# Designing a minibinder for ribosomal protein L14

The target is ribosomal protein L14 from Acytosteliales.

Target sequence: MIIKGSYMNVVDNTGAGMVQCIQLLKKKQTSRLIIGDLGVVVVKGMDVDMEKLKVKKHDVVYGIIIRTKQPVVRNSGIVIKNNLNGLILLNKKCEPLGSRIVGIIFEDVAKSRYLKTLVLSKHLI

Starting binder: GPSLAEFVEEFLKEEFPDVKVARRPDGLRVIVPEKGDRYYVFYVYGNTLEIHIKDKEEAEKALQ

Predicted starting complex, target first:
Amino acid sequence: MIIKGSYMNVVDNTGAGMVQCIQLLKKKQTSRLIIGDLGVVVVKGMDVDMEKLKVKKHDVVYGIIIRTKQPVVRNSGIVIKNNLNGLILLNKKCEPLGSRIVGIIFEDVAKSRYLKTLVLSKHLI
Amino acid sequence: GPSLAEFVEEFLKEEFPDVKVARRPDGLRVIVPEKGDRYYVFYVYGNTLEIHIKDKEEAEKALQ
């Protein structure tokens, strides 16, 4: 379950490793974030040894959820679960800060208006 | 049409060069490298797909 105050893993190549959700976007602050939702996050940890950093520790940015521990039922009836919560970082214009995503993303997330400005290496289910 | 297990196995074999598969009575397990000593472990059973990121030792246990 991802809520205000939750920590999440960054799955893009921005140089951030871990963030904390400080605000929900377009939802009540007592709600949960699910795949495709936006949040305001603060960078709490960096991936060491990253050569090209797009963010720094303590930056406040947006993020879109692409992986959740909570099961997600697809329109096809397929149930998807992850062992980690994950997001992609966006600037405040809702544009990706990184250039690629590590791992598998869902088809409907890949088609999000927030991600179409990147050349993404897509691994879809 | 193809089952979820058939779809996931074919998809992962097309997308990753080094795919390991364990067929179990309770479902399919597919292991692919992520980076370094980390692996994706996909558990496919019924209409459920679980995606885990595990270290090498944990991923090898999933193949048993």

All structures and binding effects here are computed, and none has been measured in a laboratory.

## The first helix and the sheet

Q: Is predicted binding better after L12Y, in the binder's first helix, or not?

A: Not better; about the same. L12 only grazes target I104, whereas tyrosine packs against G103 and I104 and hydrogen-bonds to the I104 backbone. Binder Y40 and F42 lose their packing on those same residues, so the gains may be cancelled. The starting binder remains the working design.

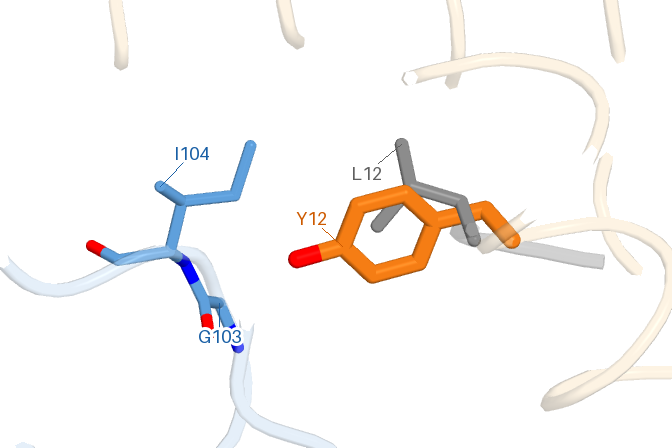
L12Y beside target G103 and I104, with the old binder laid onto the new pose, the old side chain gray, the new one orange and target residues blue. Throughout, dashed lines are the polar contacts of just the one model drawn; only those that persist from model to model count as bonds in the text.

Q: What's the predicted verdict on E50M, in the fourth strand?

A: Unfavourable, with weaker binding. E50 lies against target K81 and forms a salt bridge with it, which uncharged methionine cannot do. That may explain the drop, but the mutant cannot be placed reliably on the target. E50 stays.

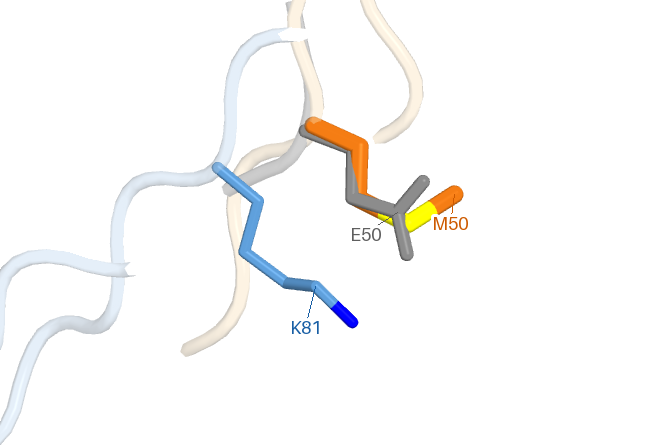
E50M beside target K81.

Q: Does Y40Q, in the third strand, improve predicted binding, or is it a liability?

A: It improves binding. Y40 hydrogen-bonds to target R67 and packs against G103, while glutamine only brushes R67, V102 and G103. Meanwhile, binder K35 gains a hydrogen bond to the target's V10 backbone and contact with V102. Removing the ring may let neighbouring residues settle better. This mutant becomes the working design.

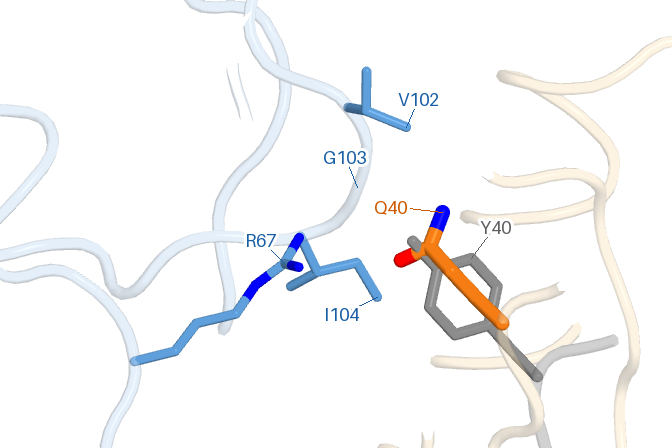
Y40Q with target R67, V102, G103 and I104.

Q: What happens to predicted affinity when F7Y/Q40Y/H52N is introduced across the first helix and the sheet?

A: It falls sharply. Y7 still rests on target I125 and adds a hydrogen bond to the L124 backbone, Y40 bonds to R67 and the V102 backbone, and N52 touches N83 as histidine did. However, binder F11 and E15 lose their packing on target K122, and K35 leaves V102. Reversing Y40Q may contribute, but no mutation can be blamed alone. All are discarded.

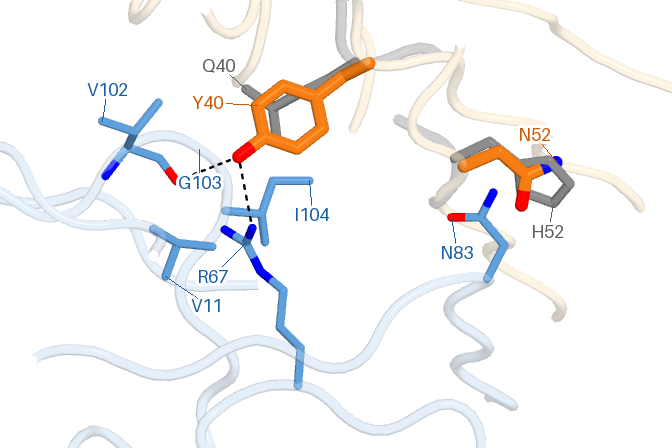
Q40Y and H52N with target V11, R67, N83, V102, G103 and I104.

Q: Is E15D, in the first helix, predicted to be deleterious to binding?

A: No, it is neutral. Aspartate is shorter than glutamate but preserves both the packing and the salt bridge with target K122, so either acid seems to serve. The working design keeps E15.

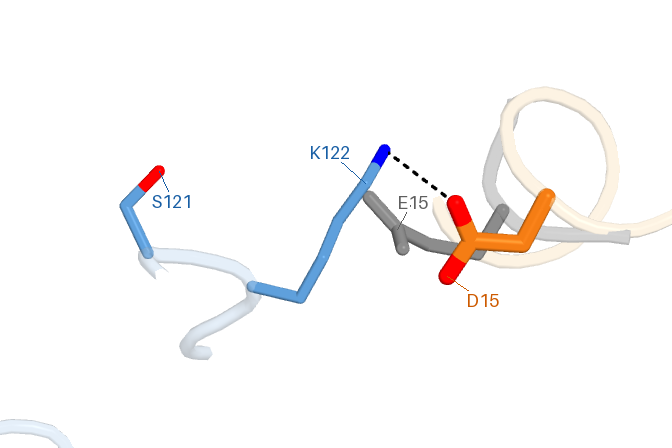
E15D with target S121 and K122.

## The strands and their neighbours

Q: Is modelled binding better after Y45V, in the third strand, or not?

A: Not better; essentially unchanged. Y45 has only a glancing contact with target K81, and valine makes no lasting contact, suggesting that this position contributes little. Y45 is retained.

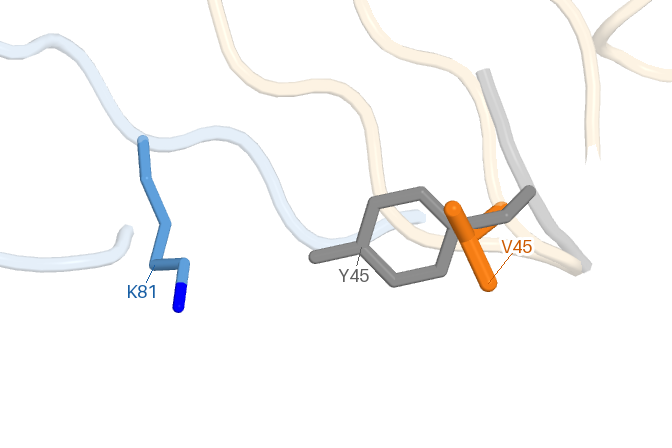
Y45V beside target K81.

Q: What's the computed verdict on E34R/F42Y/L49E, in the second, third and fourth strands?

A: Very unfavourable, with much weaker binding. In the working design, E34 skims target V102, F42 packs against I104, and L49 pairs its backbone with V79 and K81. The mutant has no trustworthy bound structure. A charge at 49 could disturb the strand pairing, and arginine at 34 could repel target R67, but neither idea is tested separately. Nothing is carried forward.

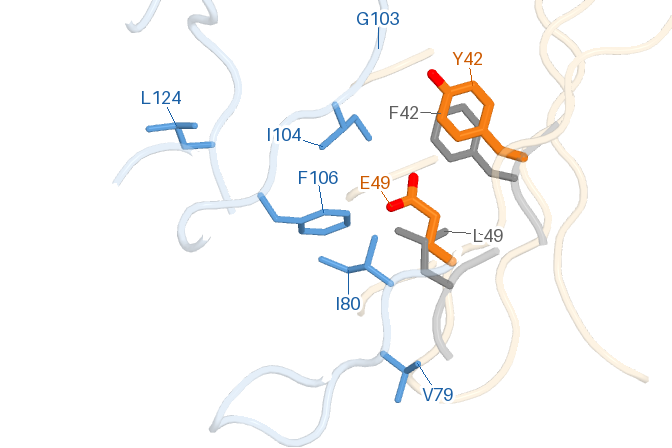
L49E and F42Y with target V79, I80, G103, I104, F106 and L124.

Q: Is Q40I, in the third strand, expected to improve binding, or to be a liability?

A: Neither; it's neutral. Isoleucine turns glutamine's light touch on target V102 into real packing, and binder R38 gains a salt bridge with target D47. Binder K35 and E15, though, lose packing on V102 and K122, respectively. Position 40 apparently accepts a medium-sized side chain, polar or not. Q40 stays.

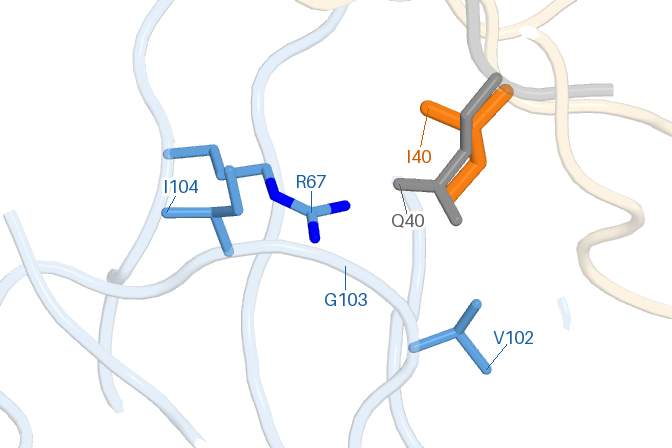
Q40I with target R67, V102, G103 and I104.

## Around the target's C-terminal tail

Q: What happens to computed affinity with F11E/Q40Y/H52D, spanning the first helix and the sheet?

A: It falls. F11 packs against target I104 and K122, whereas E11 engages H123. Y40 regains its hydrogen bond to target R67, and D52 makes one to N83. However, binder E50 loses its salt bridge with K81, and I53 its backbone hydrogen bond to N83. A loosened fourth strand or the restored Y40 could be responsible. The working design is unchanged.

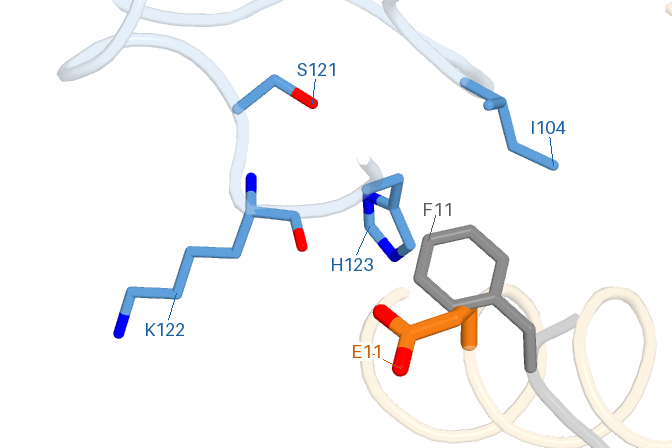
F11E with target I104, S121, K122 and H123.

Q: Is F11E/E14R, both in the first helix, deleterious to predicted binding?

A: No; it is advantageous. Position 11 again exchanges target I104 and K122 for H123, while position 14 makes no persistent target contact before or after. Binder R38 gains a salt bridge with target D47. The contacts do not clearly explain the gain, although E11 and R14, a turn apart, could stabilise the helix by pairing their charges. Both enter the working design.

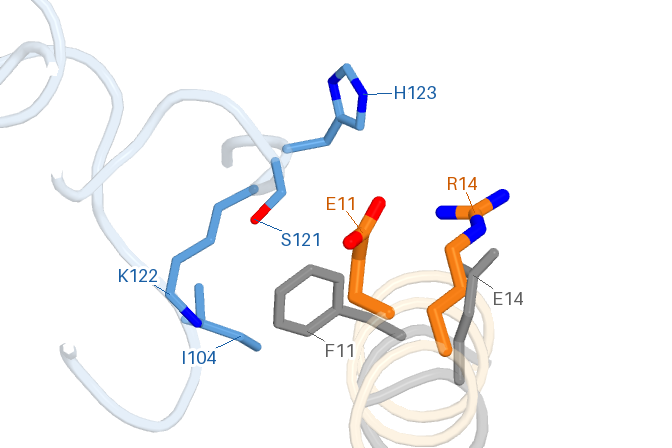
F11E and E14R with target I104, S121, K122 and H123.

## The second and fourth strands

Q: Is binding predicted to be better after P33E, in the second strand, or not?

A: Not. It's worse. P33 scarcely reaches target V102, and glutamate finds no stable partner. Nearby binder K35 loses its hydrogen bonds to the target backbone at V10 and A16, suggesting that the rigid proline helps position it. P33 is kept.

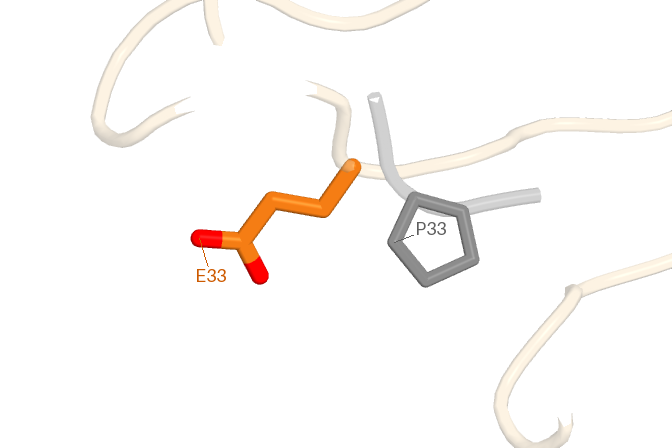
P33E, with no target residue close enough to be drawn.

Q: What's the modelled verdict on F42E/T48A/E50K, in the third and fourth strands?

A: Strongly unfavourable, with far weaker binding. The original residues pack against target I104, V79 and K81, respectively, and the mutant's placement is uncertain. It would put a charge beside hydrophobic I104, shrink the side chain on V79 and set lysine against lysine. Any of these could hurt, and none is adopted.

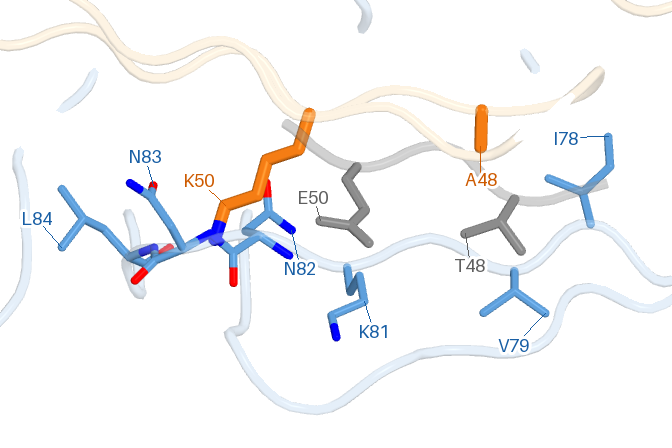
E50K and T48A, with the mutant laid onto the earlier design's pose, near target I78, V79, K81, N82, N83 and L84.

## Around target I78 and I104

Q: Does L4E/L12I, in the first helix, improve modelled binding, or is it a liability?

A: It's a serious liability. E4 still meets target I78, but brings a charge to a hydrophobic contact. Position 12 shifts from target G103 and I104 to I104 and I125. Binder F7 comes off L124 and I125, and E11 off H123, so the helix may sit less well against the tail. The mutations' separate effects are unknown, and both leucines stay.

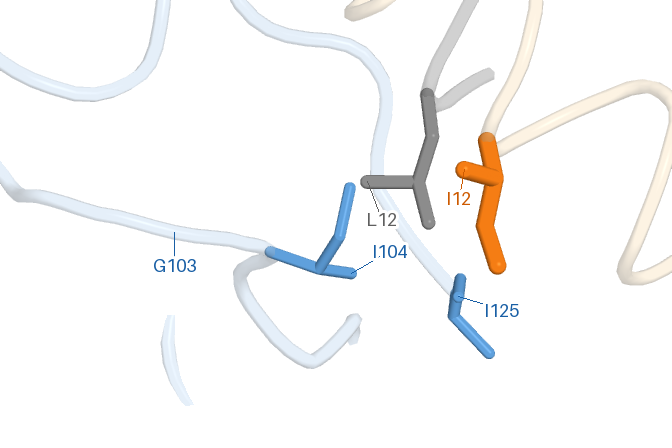
L12I with target G103, I104 and I125.

Q: What happens to predicted affinity when N47Y is introduced into the loop before the fourth strand?

A: It falls. Tyrosine preserves the packing on target I78 and the backbone pairing with V79, but loses asparagine's hydrogen bond to the G77 backbone. In this setting, the ring seems to offer too little in return. The mutant is set aside.

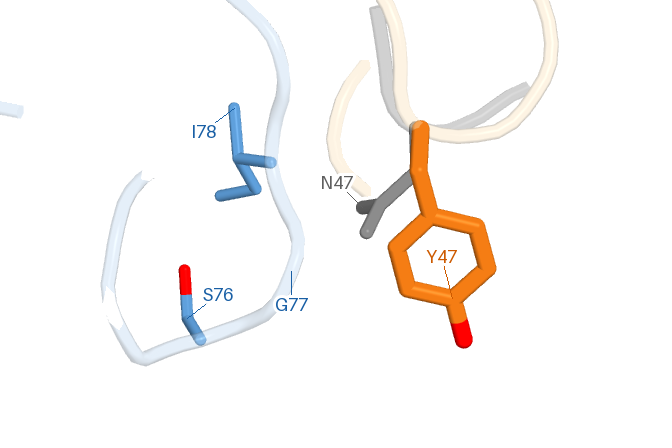
N47Y with target S76, G77 and I78.

Q: Is F42Y/N47Y/T48Y, in the third strand, loop and fourth strand, expected to be deleterious to binding?

A: No; it is advantageous. Y42 keeps its ring against target I104 and adds a hydrogen bond to that residue's backbone. Y47 again gives up the G77 bond, and Y48 covers V79 as threonine did. Binder E15 gains a hydrogen bond to the target's G103 backbone, and L49 now packs against I80. Since N47Y alone is unfavourable, the gain probably comes from the other mutations or from the combination. This becomes the working design.

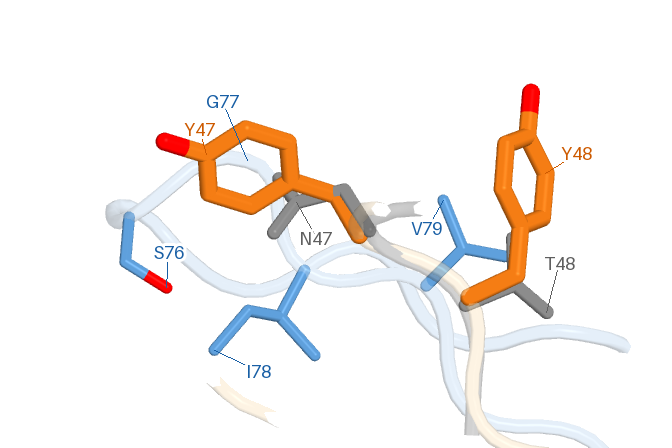
N47Y and T48Y with target S76, G77, I78 and V79.

Q: Is computed binding better after V8F, in the first helix, or not?

A: Not. It's much worse. V8 packs against target I104, and phenylalanine reaches I125 as well. Yet binder E15 loses its bond to the G103 backbone and Y47 leaves I78, as though the larger ring wedges the partners apart. V8 stays.

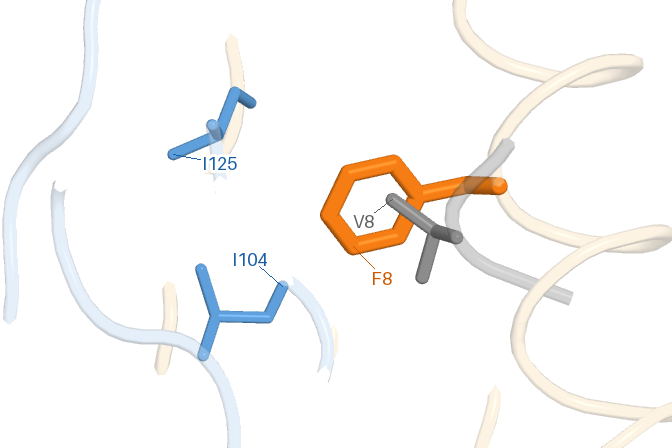
V8F with target I104 and I125.

## The whole interface

The best design carries F11E/E14R/Y40Q/F42Y/N47Y/T48Y. It is predicted to bind far better than the starting binder, with a confidently modelled interface.

Final binder: GPSLAEFVEEELKREFPDVKVARRPDGLRVIVPEKGDRYQVYYVYGYYLEIHIKDKEEAEKALQ

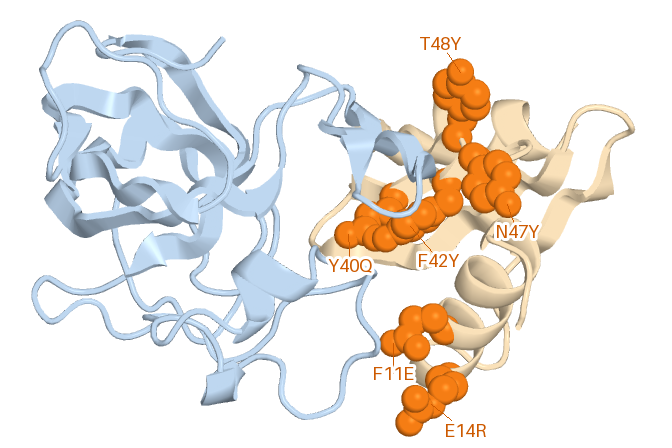
The final complex, with the target pale blue, the binder pale orange and side chains that differ from the start shown as orange spheres.

The predictions favor a binder whose residues 47, 49, 51 and 53 form backbone hydrogen bonds along target V79, K81 and N83. Hydrophobic and aromatic side chains flank this pairing: binder L4 and Y47 on target I78, Y48 on V79, L49 on I80 and I53 on L84. The tyrosines at 47 and 48 are supported only as a set with Y42.

Target I104 is the other focus, surrounded by binder F7, a compact V8, L12 and Y42, which also hydrogen-bonds to its backbone. Around this patch, the predictions favor E11 with R14 at target H123, an acid at 15 for K122, and glutamine or isoleucine at 40 beside V102. Binder K35 reaches target D47 and the backbone at V10, D12 and A16, apparently helped by P33.

The predictions argue against a bulky ring at 8, a return to tyrosine at 40, N47Y alone, and replacing P33 with glutamate or E50 with methionine. Charges at hydrophobic positions 4, 42 and 49 also look risky, though they are tested only in combinations.